# Designing a Nanobody Against a Bacterial Rhodanese-Related Sulfurtransferase

The target is a rhodanese-related sulfurtransferase from Bacteria.

Target sequence: MDALQELQRWYRSQCDGDWEHGCGVEIGTLDNPGWRVSINLVDTDLAEQPFAEVQRLEHETDWIHCRVRDGKWEGHGGPFMLEEILRTFLAWAAQSQTV

Starting binder, a nanobody numbered sequentially along its chain: DVQLVESGGGLVQPGGSLRLSCAASGDPFILYTMGWYRQAPGKQRELVATIKLFGGANYADSVKGRFTISRDNAKNTVYLQMNSLRPEDTAVYYCNAEDISTGRNRPTYWGQGTLVTVSS

Predicted structure:
Amino acid sequence: MDALQELQRWYRSQCDGDWEHGCGVEIGTLDNPGWRVSINLVDTDLAEQPFAEVQRLEHETDWIHCRVRDGKWEGHGGPFMLEEILRTFLAWAAQSQTV
Amino acid sequence: DVQLVESGGGLVQPGGSLRLSCAASGDPFILYTMGWYRQAPGKQRELVATIKLFGGANYADSVKGRFTISRDNAKNTVYLQMNSLRPEDTAVYYCNAEDISTGRNRPTYWGQGTLVTVSS
Repeated sequence: MDALQELQRWYRSQCDGDWEHGCGVEIGTLDNPGWRVSINLVDTDLAEQPFAEVQRLEHETDWIHCRVRDGKWEGHGGPFMLEEILRTFLAWAAQSQTV
Repeated sequence: DVQLVESGGGLVQPGGSLRLSCAASGDPFILYTMGWYRQAPGKQRELVATIKLFGGANYADSVKGRFTISRDNAKNTVYLQMNSLRPEDTAVYYCNAEDISTGRNRPTYWGQGTLVTVSS
């Protein structure tokens, strides 16, 4: 499934008339250069789910760092890494949906 | 938040060399643009050099060709190699970290400084 489609479905599944007012998903650029993704986990089904920090430092265009901090899932990466950042989140989010 | 500790300052004669180190802790080092600034007595703090995650470096004109900034991402450390030192390089040197992870607001963090004195 397309990562954007999966993200949209996850986002919609968390909307309850209140959560989405807190800027639930933010995507932007870095001047280093690259991408940042910030996803609000407070009052979602992921709020208590542990996340193992991900870090790979291959090259200036091929690096990724993802962590949970301060109630947010945060992903950062090089200019070509946006899809991998999103798939890292989505794979983790899918773990909460067992059975 | 990142904590920064500088070391390597001291007294050196004109034409000498010194290597400053700055150890970072508390946050992932890769999320920061690192830099060195200096402040001489009675002067404002000025930029010396900056370095991005994979080595894009910038230098003040007054130090180009004499100073080299580098970073070791595995050791969470940034360095300033200072060659051909002059009396006007005498200053307190400060390590700086600019947080690039927020996208919009770029908080900066400073070490306590290390004194470099260049005199005969």

Every structure and every outcome below is a computed prediction, and none has been tested in the laboratory.

## Round 1: F54Q

Consider F54Q, which is predicted to leave binding about as it was. Position 54 lies in CDR2 of the binder, and the edit swaps a large aromatic side chain for a smaller, polar amide. The model places neither the starting nanobody nor the variant on the target with any confidence, so no contact can be read for Phe54 or for Gln54. The result therefore says little about what this position does. The parent sequence stays as it was.

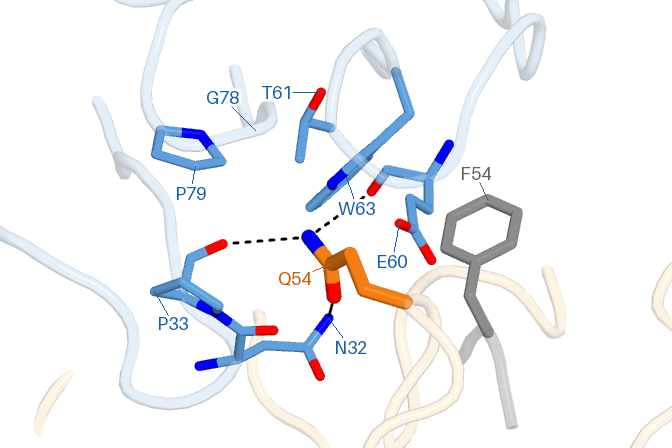
F54Q in close-up, with the old side chain in gray, the new one in orange and target residues including Asn32, Glu60 and Trp63 in blue. Dashes in these pictures mark polar contacts in a single prediction; only those that persist from model to model count as bonds in the text.

## Round 2: I30V, L31F and F54R

Variant I30V, L31F, F54R on the binder; predicted affinity decreased relative to the parent sequence. The first two edits are in CDR1 and the third is in CDR2. Ile30 loses a little bulk as Val, Leu31 gains an aromatic ring as Phe, and Phe54 becomes a long, positively charged Arg. Again there is no trustworthy placement before or after, so the contacts cannot explain the drop. Because the three edits came together, the loss cannot be pinned on any one of them. None is kept.

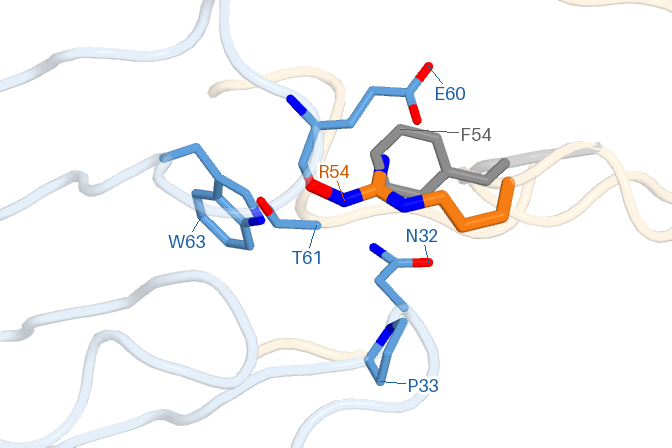
F54R in close-up, with the old binder laid onto the new pose and target residues including Asn32, Glu60 and Trp63.

## Round 3: G103E

From what the model says, G103E likely has no real effect on binding. Position 103 is in CDR3, where the edit replaces the smallest residue, which has no side chain to speak of, with a negatively charged one. A charge of this kind could in principle attract a basic residue on the target, but the model gives no reliable position for either version, so no such contact can be claimed. Gly103 remains in the parent sequence.

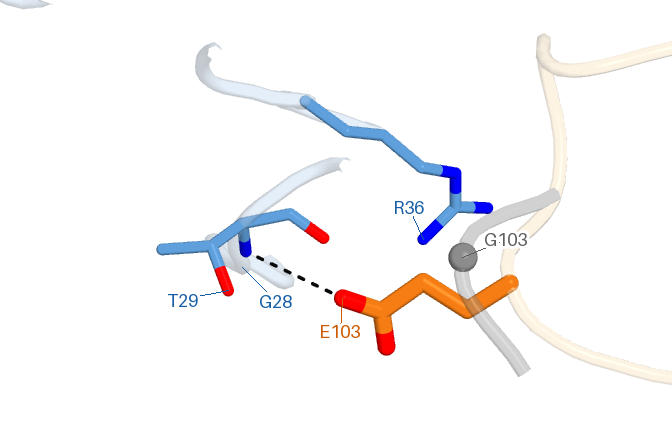
G103E in close-up, with the target's Gly28, Thr29 and Arg36.

## Round 4: S101Y

Introduced into the binder, S101Y gives a predicted affinity that is improved. Position 101 is also in CDR3. Ser101 had no dependable placement, whereas Tyr101 is modelled lying against the target's Gly28, Leu30 and Arg36. A likely reason is size: the broad aromatic ring of Tyr offers far more surface to pack with than the small Ser side chain. The edit is carried forward, and the parent sequence now has Tyr101.

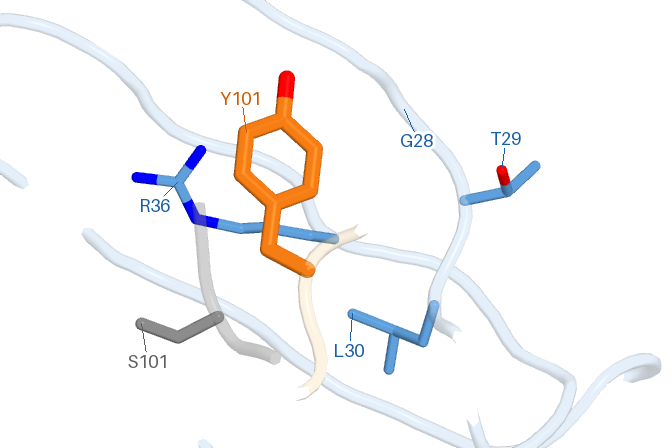
S101Y in close-up, with the old binder laid onto the new pose and the target's Gly28, Thr29, Leu30 and Arg36.

## Round 5: L53V

After L53V, the binder is expected to show a loss in affinity relative to the parent sequence. Leu53 sits in CDR2 and, in the parent, rests against the target's Trp63. With Val53 the model no longer commits to a placement, and that contact cannot be counted on. Val is also hydrophobic but shorter, so it may simply offer less surface to this part of the target. Leu53 is retained.

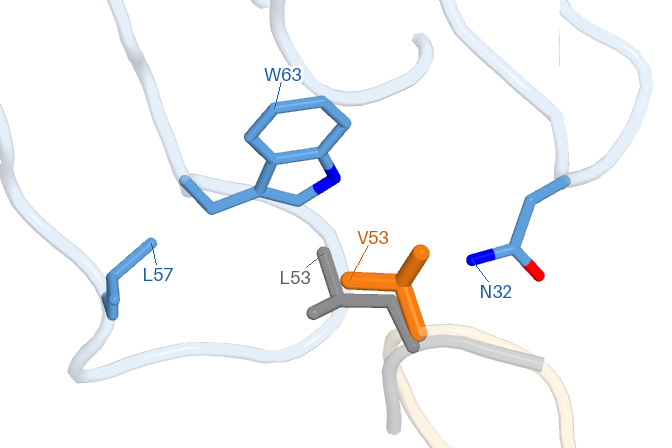
L53V in close-up, with the target's Asn32, Leu57 and Trp63.

## Round 6: F54Q

Consider F54Q once more, now in the presence of Tyr101; this time it is predicted to worsen binding. In the parent, Phe54 packs against the target's His59, Glu60 and Trp63. Gln54 has no reliable placement. The loss plausibly reflects the exchange of an aromatic, hydrophobic side chain for a polar one beside Trp63. The contrast with Round 1 is instructive: the same edit looked neutral when the parent had no settled pose to lose. Phe54 stays.

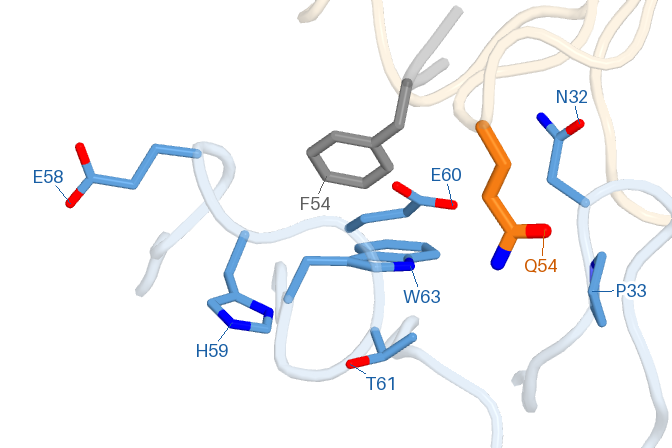
F54Q in close-up, with target residues including His59, Glu60 and Trp63.

## Round 7: L53H, Y101R and T102Y

Variant L53H, Y101R, T102Y on the binder; predicted affinity decreased relative to the parent sequence. The parent uses all three positions. Leu53 packs on the target's Trp63, Tyr101 covers Gly28, Leu30 and Arg36, and Thr102 forms several hydrogen bonds with Thr29, one of them between the two backbones, while also touching Leu30 and Asp31. None of the replacements has a dependable placement. Arg101 would bring a positive charge towards the target's Arg36, which may be unfavorable, but the round cannot separate the three edits. All are dropped.

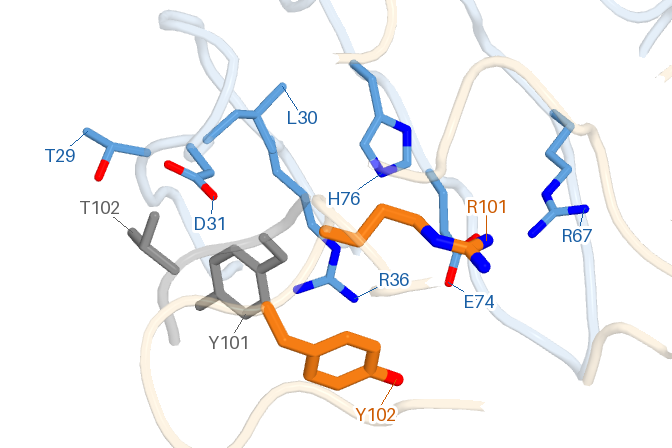
Y101R and T102Y in close-up, with the variant laid onto the earlier design's pose and target residues including Thr29, Asp31 and Arg36.

## Round 8: L31M

From what the model says, L31M likely diminishes binding. Leu31, in CDR1, packs on the target's His76 in the parent, and Met31 has no confident position. Both side chains are hydrophobic and similar in size, so the change is a modest one chemically. Met is unbranched and more flexible, which may make it harder to hold in place against His76. Leu31 remains in the parent sequence.

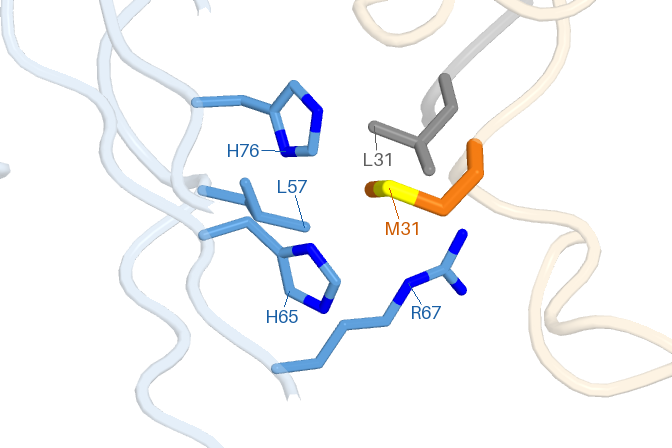
L31M in close-up, with the target's Leu57, His65, Arg67 and His76.

## Round 9: L53Y

Introduced into the binder, L53Y gives a predicted affinity that is greatly improved. The contacts alone would not have suggested it. Leu53 packed on the target's Trp63, while Tyr53 makes only light contact with Asn32 and Leu57, and the neighboring Lys52 of the binder gives up its packing on Asn32. The listed contacts thus leave the large gain unexplained. The edit is carried forward, so the parent sequence now has both Tyr53 and Tyr101.

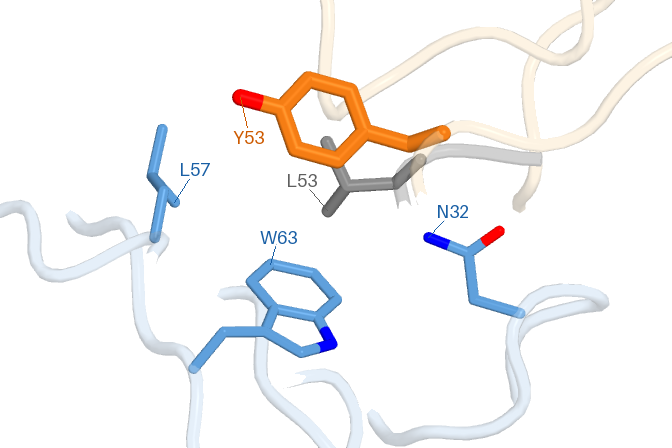
L53Y in close-up, with the target's Asn32, Leu57 and Trp63.

## Round 10: L31I, I100F and T102F

After L31I, I100F and T102F, the binder is expected to show a large loss in affinity relative to the parent sequence. Leu31 had packed on the target's His76. Ile100, in CDR3, had packed on Leu30, Asn32 and Trp63 and shared a backbone-to-backbone hydrogen bond with Asp31. Thr102 had its hydrogen bonds to Thr29. None of the new side chains is placed reliably. Two added aromatic rings may be too bulky for this stretch of CDR3, but the edits were not tested apart. The parent sequence is unchanged.

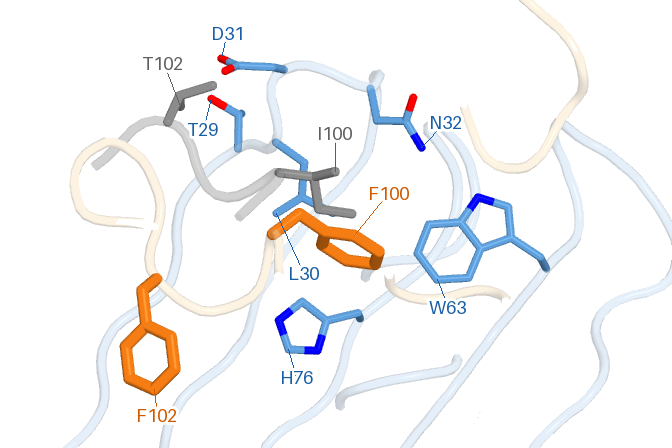
I100F and T102F in close-up, with target residues including Leu30, Asp31 and Trp63.

## Round 11: L31R

Consider L31R, which is predicted to worsen binding. In place of a hydrophobic side chain against the target's His76, the binder now has a positive charge close to the target's Arg67 and Arg69. Repulsion between like charges is the likely problem. Nearby, the binder's Asp27 loses its salt bridge with Arg67, Pro28 loses its packing on Arg67, and Ile100 loses Leu30. Tyr101 picks up new contacts with Trp63 and His65, evidently not enough to compensate. Leu31 is kept.

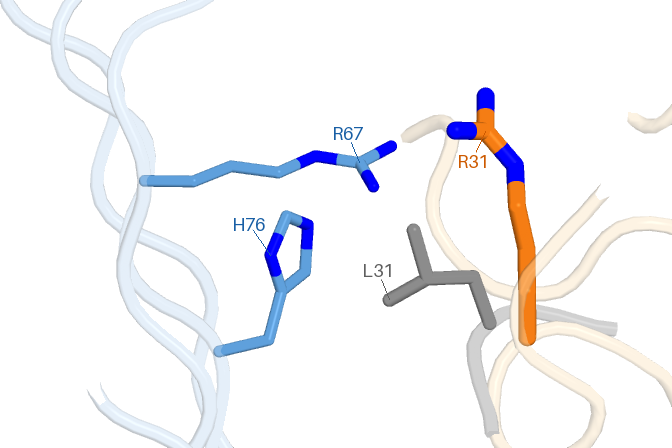
L31R in close-up, with the target's Arg67 and His76.

## Round 12: P28A, G56R and T102K

Variant P28A, G56R, T102K on the binder; predicted affinity increased relative to the parent sequence. In CDR1, Pro28 had packed on the target's His65 and Arg67, and Ala28 only grazes them. In CDR2, Gly56 had no steady contact, and Arg56 lightly meets Glu60. In CDR3, Lys102 gives up the hydrogen bonds of Thr102 to Thr29 but packs on Asp31 and forms a salt bridge with it, and the binder's Lys52 gains a salt bridge to the same Asp31. Opposite charges meeting at Asp31 may contribute, though the gain belongs to the three edits jointly. All three are carried forward.

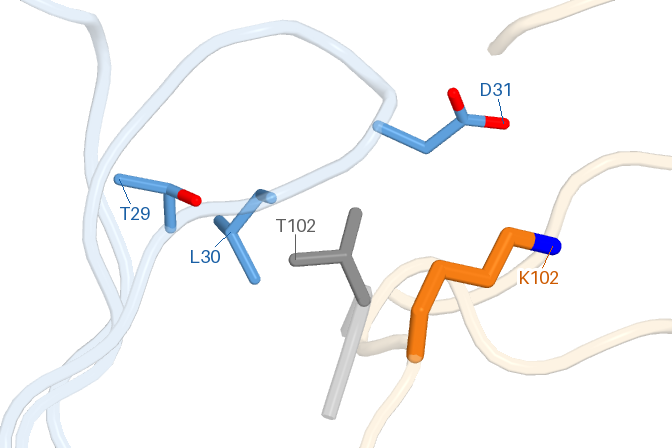
T102K in close-up, with the target's Thr29, Leu30 and Asp31.

## Round 13: I30L

From what the model says, I30L likely diminishes binding, and by a wide margin. Ile30 in CDR1 packs on the target's Leu57, Trp63 and His65, whereas Leu30 in the binder has no reliable placement. The two side chains have the same atoms and nearly the same hydrophobicity, and differ in where they branch. The inference is that shape matters here as well as greasiness. Ile30 stays in the parent sequence.

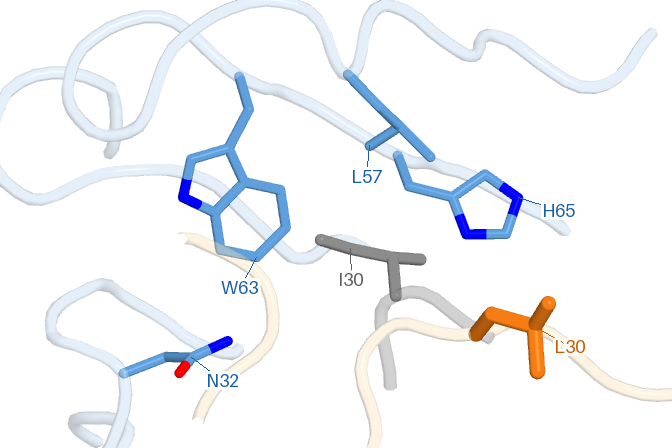
I30L in close-up, with the target's Asn32, Leu57, Trp63 and His65.

## Round 14: I30Y

Introduced into the binder, I30Y gives a predicted affinity that is badly compromised. On paper the contacts look richer: Tyr30 still packs on the target's Leu57, Trp63 and His65, and it adds a hydrogen bond to His65. Nothing in this list accounts for the large loss, a reminder that a longer tally of contacts need not mean a better binder. Ile30 is retained.

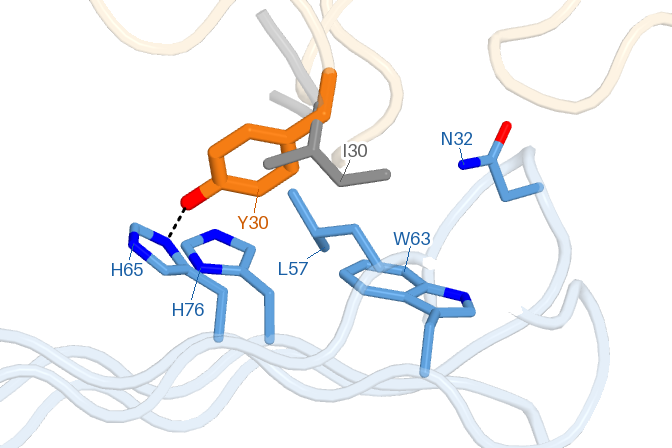
I30Y in close-up, with target residues including Leu57, Trp63 and His65.

## Round 15: A57T, N105D and P107K

After A57T, N105D and P107K, the binder is expected to show a loss in affinity relative to the parent sequence. None of the three original residues, one in CDR2 and two in CDR3, had a steady contact with the target. Asp105 gains a salt bridge with the target's Arg36, while Thr57 and Lys107 still touch nothing consistently. Elsewhere, Ala28 packs on His65 and Tyr101 reaches His76. These are all gains, so the contacts do not explain the decline, and no single edit can be blamed. The parent sequence is unchanged.

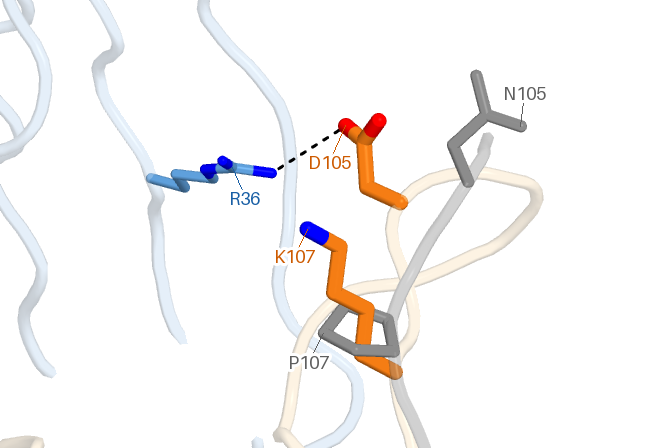
N105D and P107K in close-up, with the target's Arg36.

## Round 16: L31Y

Consider L31Y, which is predicted to worsen binding severely. Tyr31 does more locally than Leu31 did: beyond packing on the target's His76, it packs on His65 and Arg67 and forms hydrogen bonds with both histidines. Meanwhile the binder's Ile30 loses its packing on His65, and Ile100 loses Trp63. The larger ring may be crowding its hydrophobic neighbors out of their places. Leu31 remains.

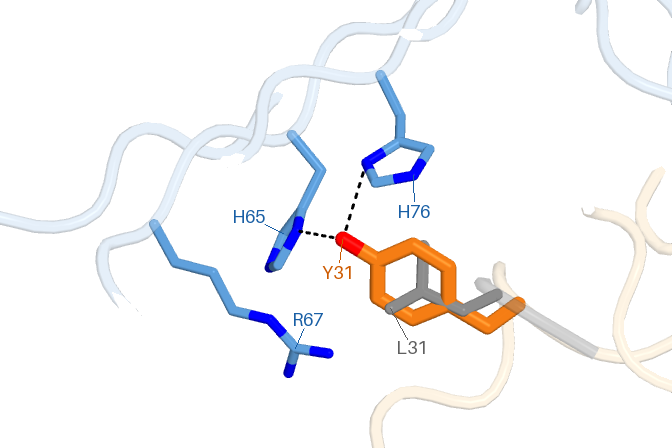
L31Y in close-up, with the target's His65, Arg67 and His76.

## Round 17: Y53V

Variant Y53V on the binder; predicted affinity decreased greatly relative to the parent sequence. Tyr53 packs on the target's Leu57 in this parent, and Val53 packs on Asn32 instead, while Ala28 gains packing on His65. The small Val side chain lacks the reach and the aromatic surface of Tyr, which may be why it falls short. Tyr53 is kept.

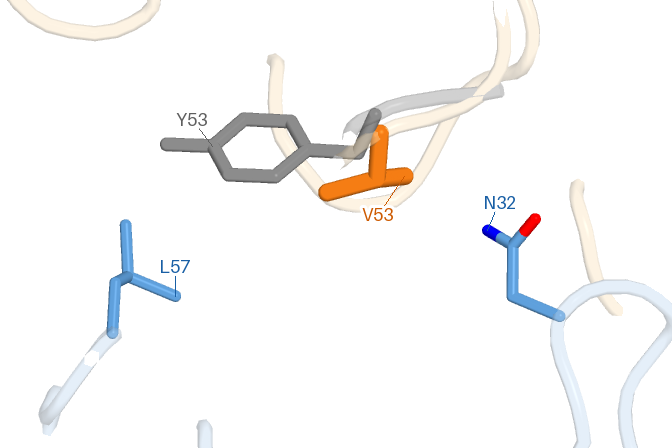
Y53V in close-up, with the target's Asn32 and Leu57.

## Round 18: L31M, I100Q and Y101R

From what the model says, L31M, I100Q and Y101R together likely diminish binding, again by a large amount. The parent has Leu31 on the target's His76, Ile100 on Leu30, Asn32 and Trp63, and Tyr101 on Gly28, Leu30 and Arg36. No replacement is placed with confidence. The set removes hydrophobic and aromatic surface and adds a positive charge intended by chemistry for acidic partners, not for Arg36, though the share of each edit is unknown. The parent sequence stands.

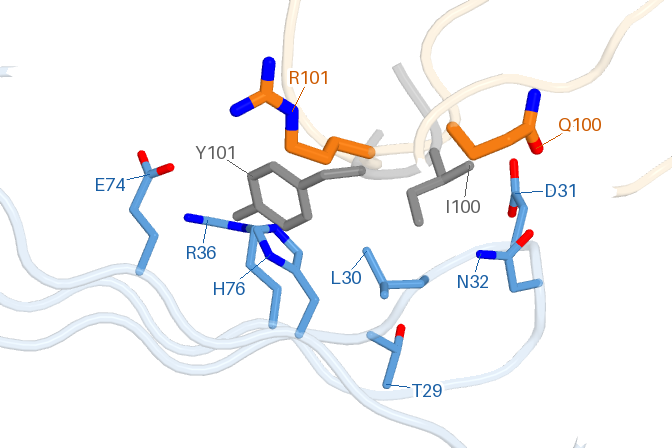
I100Q and Y101R in close-up, with target residues including Leu30, Asp31, Asn32 and Arg36.

## The Final Design

The best design overall is the parent sequence as it stood after Round 12, carrying P28A, L53Y, G56R, S101Y and T102K. It is predicted to bind far better than the starting nanobody, and the model has moderate confidence in its interface.

Final binder sequence: DVQLVESGGGLVQPGGSLRLSCAASGDAFILYTMGWYRQAPGKQRELVATIKYFGRANYADSVKGRFTISRDNAKNTVYLQMNSLRPEDTAVYYCNAEDIYKGRNRPTYWGQGTLVTVSS

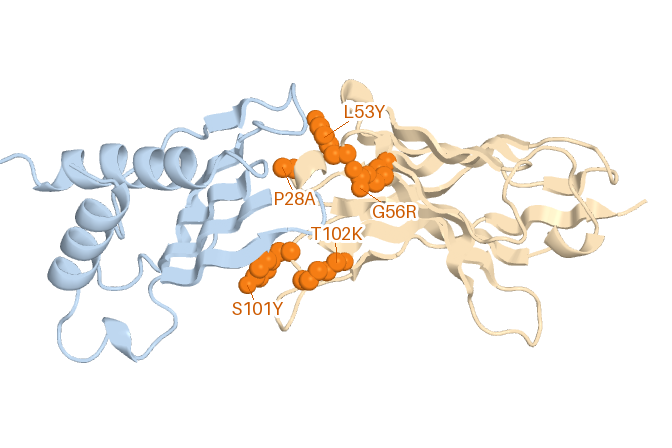
The whole final complex, with the target in pale blue, the binder in pale orange and the side chains that differ from the start as orange spheres.

## What This Target Wants from a Binder

The predictions favor a hydrophobic and aromatic core flanked by well-placed charges. At position 30 they favor Ile, which meets the target's Leu57, Trp63 and His65; Leu and Tyr each cost a great deal there. At position 31 they favor Leu against His76. Met, Arg and Tyr were each worse alone, and Phe and Ile appeared only in losing groups.

In CDR2, Tyr is favored at 53, above both Leu and Val, though its contacts do not fully show why. Phe is favored at 54, where it covers Leu57, His59, Glu60 and Trp63. In CDR3, Tyr at 101 is supported by a clean single edit. Ile100 looks valuable from its contacts, but was replaced only alongside other residues.

Charge matters at the edges. The binder's Asp27 pairs with the target's Arg67 and Arg69, and Lys52 and Lys102 pair with Asp31. Asp27 and Lys52 were never varied, and Lys102 arrived with two other edits, so their individual worth is inferred.

The predictions advise against placing positive charge near Arg67 and Arg69, and give a more tentative warning about Arg36. They also caution against trading the hydrophobic side chains for polar ones, and against trusting an added hydrogen bond or salt bridge on its own: Tyr30, Tyr31 and the group containing Asp105 all gained such contacts and were still predicted to bind less well.